Side-chain replacements in a minibinder against a DUF4352 protein

The target is a bacterial DUF4352 domain-containing protein.

Target sequence: MKKIILAVSLLISSTSLSFSQGLSNPKGGGVLDIISITPEDVYSKITFEGQVSGYGNVFVAFKVAAINSSKNSGTLDGNARTILEDGTLITSPMKGTWKRMGANMMFYFTDAVNNGALNFVIFDVDLLQKTAEVTYYELHAAED

Starting binder sequence: SPLREERKRVIREFFRVVRALKEMFKNTLSPDEQVEFIYLFFSVNADNFFAPGDVELSEEEFKAFLRYLVEATEEEIAAAEAAQLAAA

Co-folded model of the target and the binder:
């Protein structure tokens, strides 16, 4: 068992303090519609469809599972599919976590797109209106 | 070296996501809750962030590191990231 070495004291360096290295501007986003919610005993299946900038019309299916007794937080996994205008199939498995506050659910996940891109994605889901606002940030770009 | 550059990419992506989740939860989750949620996020996403051998910490050690980051100032987070990059 190895430890990540916390060497904070060694790095009072003369390099200028960098700006926040968190996620900068989103790469894209969109609004998706909830197409179905299928409640099950252990998980629920939720499917979405809509336009996402940079990808086109996306079809997404998730399984969401609670990890706590109040069932307001948990894990998700899923898959997305997009067909581009030129016929190219974009696929991405997705894994992450969710938190629900009343009728609002937040999904936080990565998608590993079959073109080599990796994105961090946020769905802001409104369960009553059956929509999701999607924002995504590119962690690294597609392979050429 | 390609292996060293891949480690640096992993480190940068890790810190980008930690900062993002911390910012999103700073007014709604306690530090303890933030640590547990961020830990869970990286646990389910391990394949997308880490190759075998990139992080060899116990759950307890990794959560302690996350706790440090959750409670840290941006200056301290930047210093921690720089230390990880230098050691890569």
């Amino acid at each position: 068992m190895k430890k990540i070495i916390l060497a904070v004291s060694l790095l009072i360096s003369s390099t200028s303090l960098s700006f926040s290295q968190g996620l900068s501007n989103p790469k894209g986003g969109g609004v998706l519609d909830i197409i179905s919610i299928t409640p099950e005993d252990v998980y629920s299946k939720i499917t979405f469809e809509g336009q996402v900038s940079g990808y086109g019309n996306v079809f997404v299916a998730f399984k969401v599972a609670a990890i706590n007794s109040s069932k307001n937080s948990g894990t998700l996994d899923g898959n997305a599919r997009t067909i581009l205008e030129d016929g190219t199939l974009i696929t991405s498995p997705m894994k992450g976590t969710w938190k629900r506050m009343g009728a609002n659910m937040m999904f936080y996940f990565t998608d590993a797109v079959n073109n080599g891109a990796l994105n961090f994605v946020i769905f802001d889901v409104d369960l009553l209106q059956k929509t999701a606002e999607v924002t995504y940030y590119e962690l690294h770009a597609a392979e050429d | 070296s390609p292996l060293r550059e891949e480690r640096k990419r992993v480190i940068r992506e890790f810190f980008r996501v930690v900062r993002a989740l911390k910012e999103m939860f700073k007014n709604t989750l306690s530090p303890d809750e933030q640590v547990e949620f961020i830990y869970l996020f990286f646990s389910v996403n391990a394949d997308n962030f880490f190759a075998p051998g990139d992080v060899e910490l116990s759950e307890e050690e990794f959560k302690a590191f996350l706790r440090y980051l959750v409670e840290a100032t941006e200056e301290e987070i930047a210093a921690a990231e720089a230390a990880q990059l230098a050691a890569a």

All structures and effects on binding are computed rather than measured, and may be mistaken.

The first candidate carries F41Y/N48W in binder helix 2. F41 lies against target Y108, F109, T110 and F120, while N48 hydrogen-bonds to target T110 and touches L118. Predicted affinity decreases sharply from that of the starting design, which is retained. No reliable binding mode emerges. A buried hydroxyl at 41 or a bulky ring in place of the hydrogen bond at 48 could be responsible.

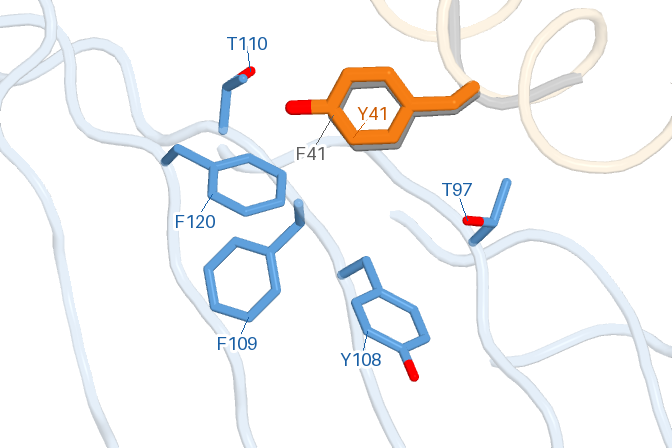
F41Y overlaid on the earlier pose, with the old side chain gray, the new one orange, and target T97, Y108, F109, T110 and F120 blue. The close-ups each come from a single predicted structure, whose polar contacts are dashed; the text follows the consensus of the predictions, so the two can differ.

A83L replaces a helix 4 alanine that has no stable contact with the target. Predicted affinity is essentially unchanged, and the replacement is dropped. Although the pose shifts, leucine also finds no lasting partner.

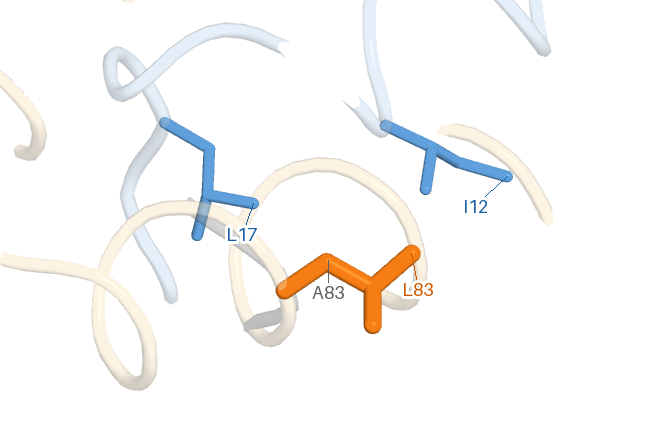
A83L near target I12 and L17, with the old binder overlaid on the new pose.

A20V enlarges a helix 1 residue that touches target L23. Predicted affinity increases, making this the best design so far. Valine reaches target F120 and Y137, and binder R16 adds contacts with target Y137 and the N25 backbone. The branched nonpolar side chain probably fills space that alanine leaves beside the aromatic rings.

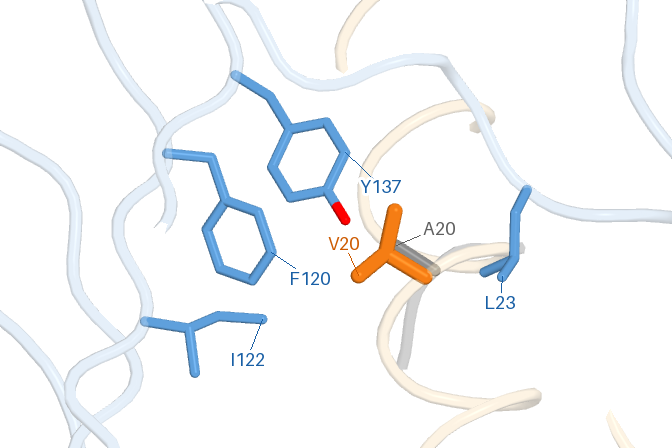
A20V with target L23, F120, I122 and Y137.

V20Q puts an amide where valine meets target F120 and Y137. A large decrease in predicted affinity follows, so valine stays. The complex cannot be modelled with confidence, plausibly because a longer, polar side chain fits poorly in this hydrophobic site.

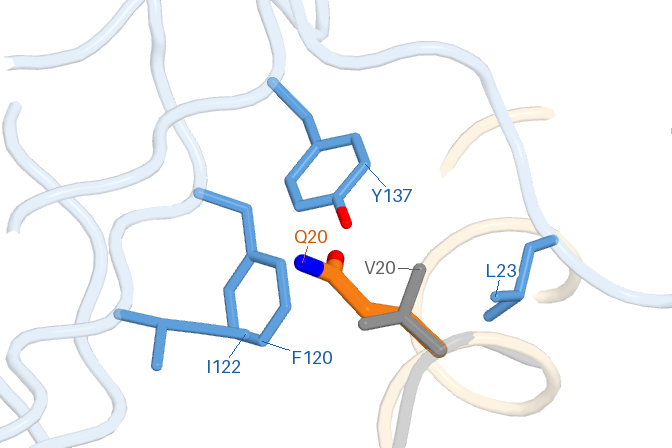
V20Q overlaid on the earlier pose, with target L23, F120, I122 and Y137.

In helix 2, F37W enlarges a ring that rests on target T97, W98 and Y108. Predicted affinity decreases, and the candidate is set aside. Tryptophan keeps those contacts and adds target S73 and K99, with further contacts appearing elsewhere. This partly polar patch seems not to reward more aromatic bulk.

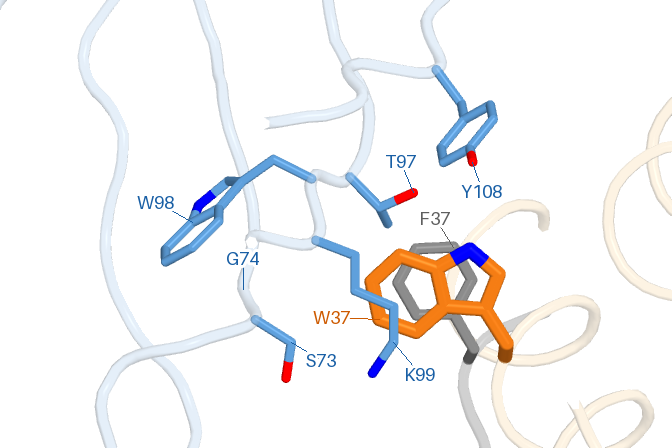
F37W with target S73, T97, W98, K99 and Y108.

F50S replaces a binder loop residue with no persistent target partner. Predicted affinity increases greatly, and S50 is carried forward with V20. Serine has no such partner either, so contacts do not explain the gain. Removing a hydrophobic ring from the loop may favor the bound conformation indirectly.

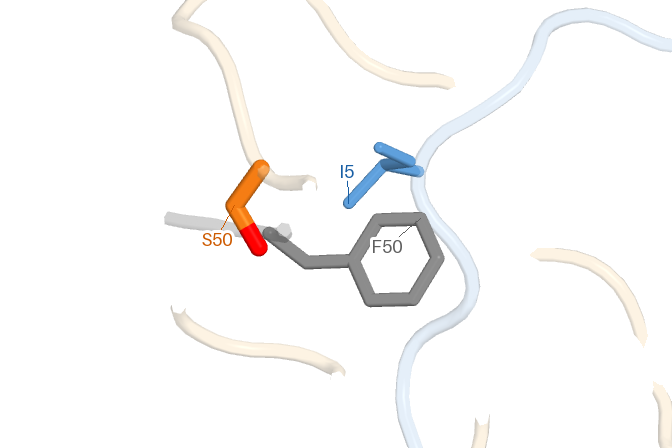
F50S with target I5.

M24E introduces an acid into helix 1, where methionine touches target I122 in the best design so far. The result is an increase in predicted affinity, and E24 is kept. Glutamate lies against both target Y108 and I122. Its methylene groups may preserve packing while its polar tip suits the surroundings of the tyrosine hydroxyl.

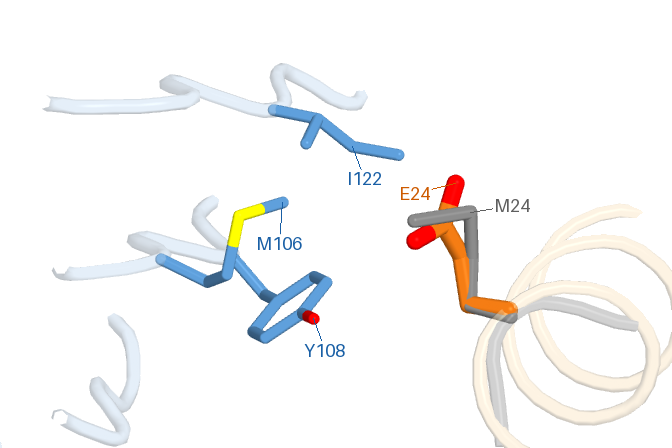
M24E with target M106, Y108 and I122.

E13A shortens a helix 1 residue that touches target L139 and hydrogen-bonds to H140. Predicted affinity holds steady, and E13 is retained. Alanine contacts only L139, while binder E24 trades its contact with target I122 for a hydrogen bond to Y108. The bond to H140 appears dispensable or readily offset.

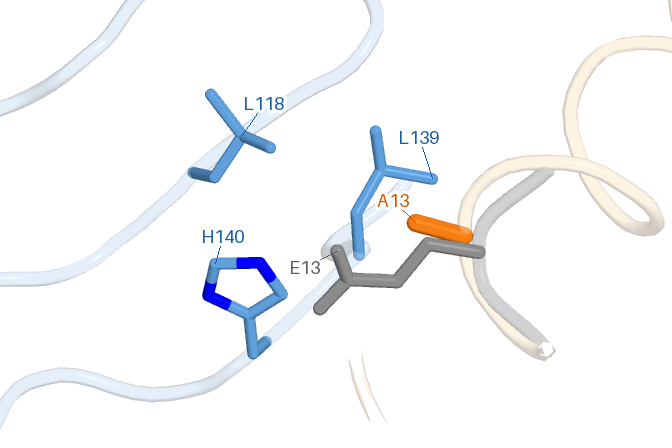
E13A with target L118, L139 and H140.

R16A removes a helix 1 side chain that lies on target Y137 and hydrogen-bonds to S24 and the E138 backbone. There is no clear change in predicted affinity, and the replacement is not kept. Alanine touches target L23 instead. The arginine's hydrogen bonds may be worth little because water competes for them.

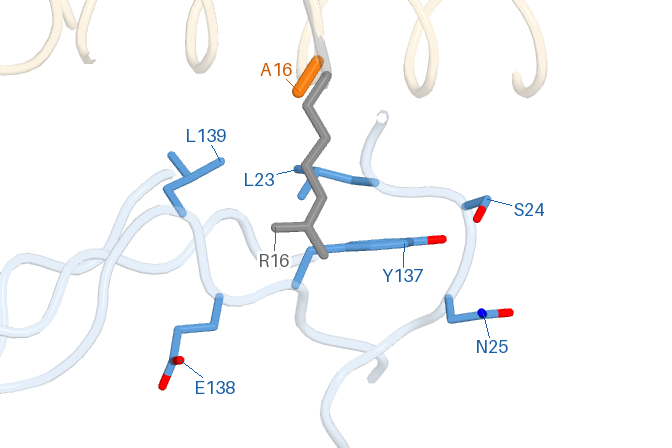
R16A with target L23, S24, Y137 and E138.

E13L/R16K alters both positions, whose original side chains hydrogen-bond to target H140, S24 and the E138 backbone. Predicted affinity decreases steeply, and the pair is discarded. Both new residues touch target L139, and lysine keeps the backbone bond, but binder E23 and F49 lose their contacts with target L23 and L139, respectively. Since each alanine replacement is tolerated alone, the cost may come from changing both sites or from crowding around L139.

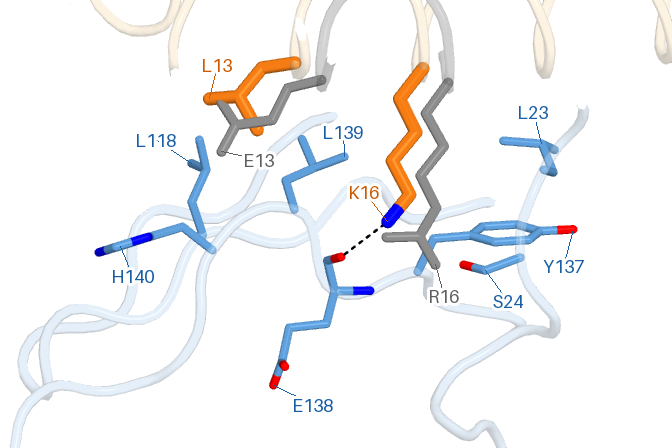
E13L/R16K with target S24, Y137, E138, L139 and H140.

L21R places a charge in helix 1, where leucine sits against target Y108 and F120. This candidate shows a large decrease in predicted affinity, and L21 stays. No dependable pose is obtained, consistent with the cost of burying a long, charged side chain in a hydrophobic patch.

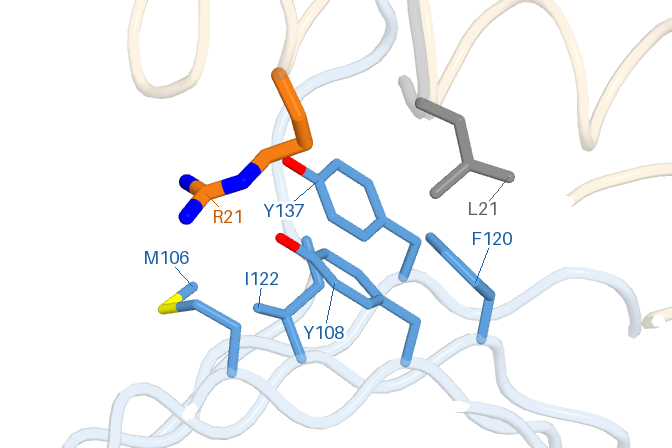
L21R overlaid on the earlier pose, with target Y108, F120 and I122.

R16I/F37D replaces the arginine that meets target S24, Y137 and E138, along with the phenylalanine now on target T97, W98, K99 and Y108. Predicted affinity increases, and both replacements join the best design so far. Isoleucine rests against target L139, and aspartate forms a salt bridge with target K99. Each matches its partner's chemistry, but their contributions cannot be separated.

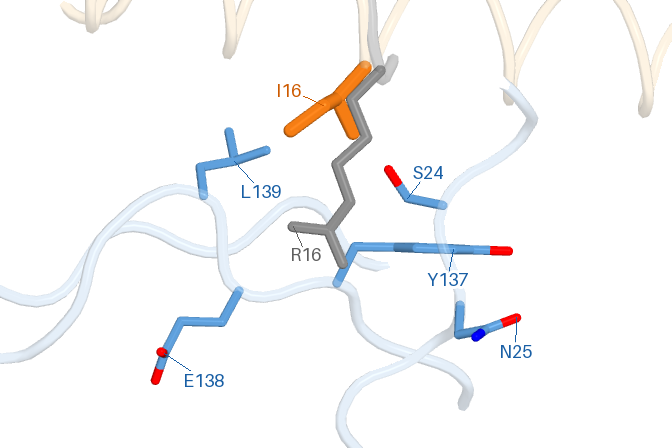
R16I with target S24, Y137, E138 and L139.

T28E/V55E adds two acids to binder loops. T28 has no stable target contact, and V55 only grazes target I4, I5 and L6. Predicted affinity decreases markedly, so neither is kept. The binder adopts a different pose, with E55 brushing target E143 and E28 unengaged. Added negative charge may disfavor the earlier arrangement, although such sparse contacts leave the cause uncertain.

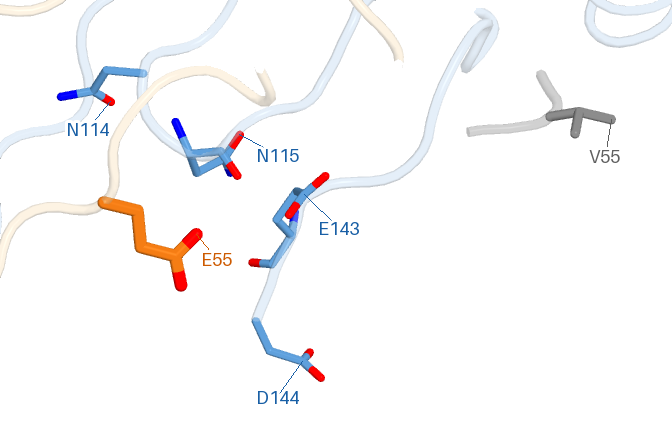
V55E near target N114, N115, E143 and D144, with the old binder overlaid on the new pose.

E56F/F62W changes a loop residue and a helix 3 residue, neither in regular contact with the target. Predicted affinity stays level, and the pair is dropped. Tryptophan meets target M1, I4, I5 and L6, while F56 skims target M1 and K3. This terminal segment may be too flexible for added packing to pay off.

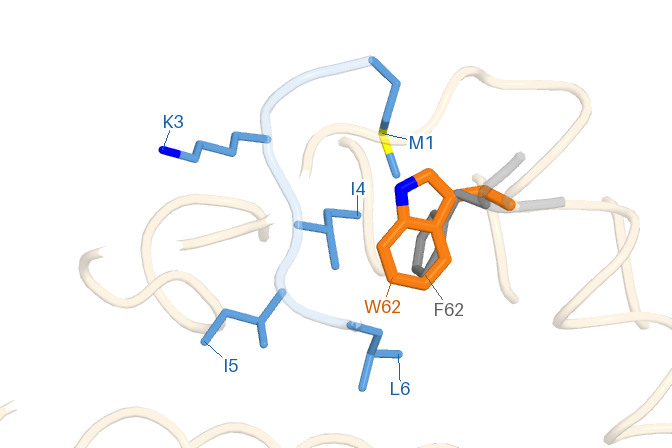
F62W with target M1, K3, I4, I5 and L6.

S43Q lengthens a helix 2 residue that lacks a consistent target partner. With predicted affinity about the same, S43 remains. Glutamine lightly touches target M1, K2 and I4, and binder D47 gains a salt bridge to target K2. Again, contacts with the target's N-terminus appear to add little.

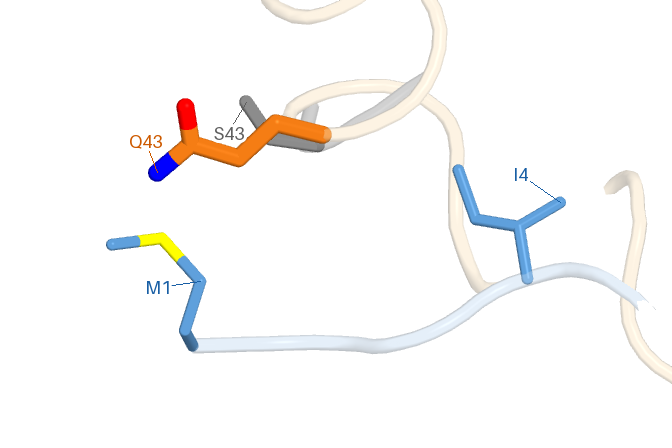
S43Q with target M1 and I4.

E75V removes a charge from helix 4, at a position with no sustained target contact. Predicted affinity is effectively unaltered, and E75 is retained. Valine is likewise unengaged, and new contacts from binder Q84 to target L6 and A7 bring no evident benefit.

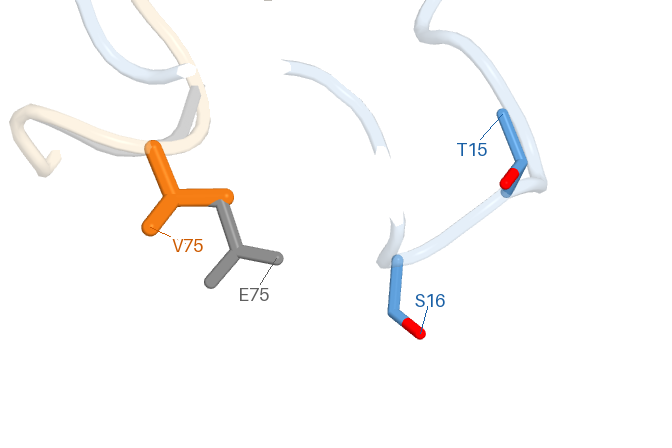
E75V with target T15 and S16.

E81D shortens a helix 4 acid that just reaches target Q21. No appreciable change in predicted affinity results, so E81 stays. Aspartate loses this marginal contact, which probably contributes little.

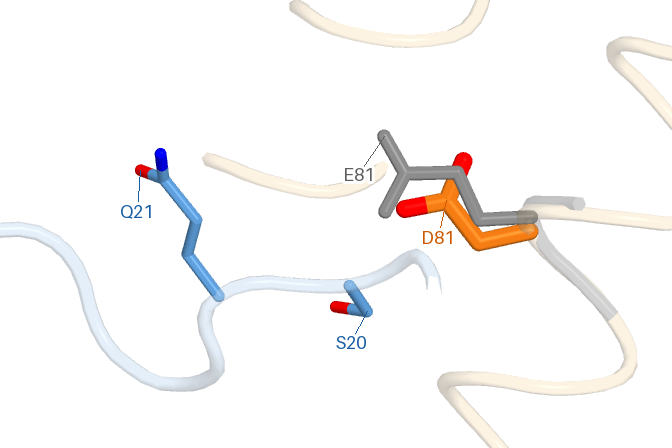
E81D with target S20 and Q21.

S43Q/Y68F combines replacement of the unengaged serine with removal of the hydroxyl from a helix 3 tyrosine that lies on target I12. Predicted affinity remains similar, and neither replacement is adopted. Q43 grazes target K2, and F68 makes no lasting contact. As S43Q alone is also neutral, the I12 contact seems unimportant.

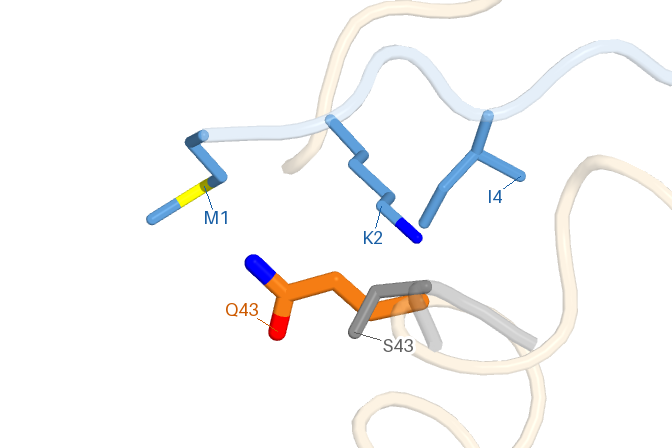
S43Q with target M1, K2 and I4.

E24Q neutralizes the glutamate lying against target Y108 and I122. Predicted affinity is about equal to that of the best design so far, which keeps E24. Glutamine makes the same contacts, suggesting that shape and polarity matter more here than charge.

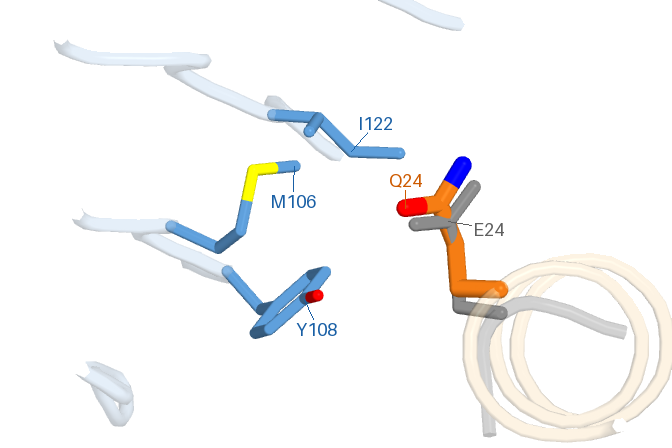
E24Q with target M106, Y108 and I122.

The best design overall carries R16I/A20V/M24E/F37D/F50S. Its interface is modelled with confidence, and its predicted affinity is much higher than that of the starting design.

Final binder sequence: SPLREERKRVIREFFIVVRVLKEEFKNTLSPDEQVEDIYLFFSVNADNFSAPGDVELSEEEFKAFLRYLVEATEEEIAAAEAAQLAAA

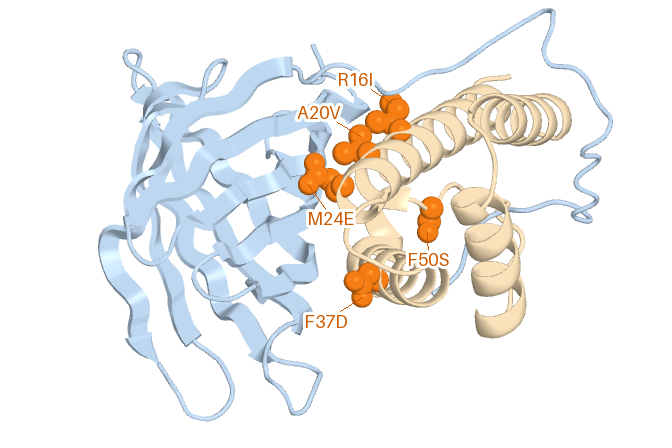
The final complex, with the target pale blue, the binder pale orange and the side chains that differ from the start as orange spheres.

The predictions favor a binder whose first two helices cover the target's strands around Y108, F120 and L139 with nonpolar side chains, here V17, V20, L21, F25, F41 and F49. Position 20 does best with valine among the residues tried. Binder N45 and N48 supply hydrogen bonds to target T110, although neither is tested alone. Around this core, the predictions favor glutamate or glutamine at 24, serine at loop position 50, and the combination of isoleucine at 16 with aspartate at 37, the latter facing target K99.

The predictions argue against long polar or charged residues at 20 and 21, tryptophan at 37, and the pairs F41Y/N48W, E13L/R16K and T28E/V55E. Extra contacts with the target's N-terminal segment and the replacements tried in helix 4 leave predicted affinity about where it was.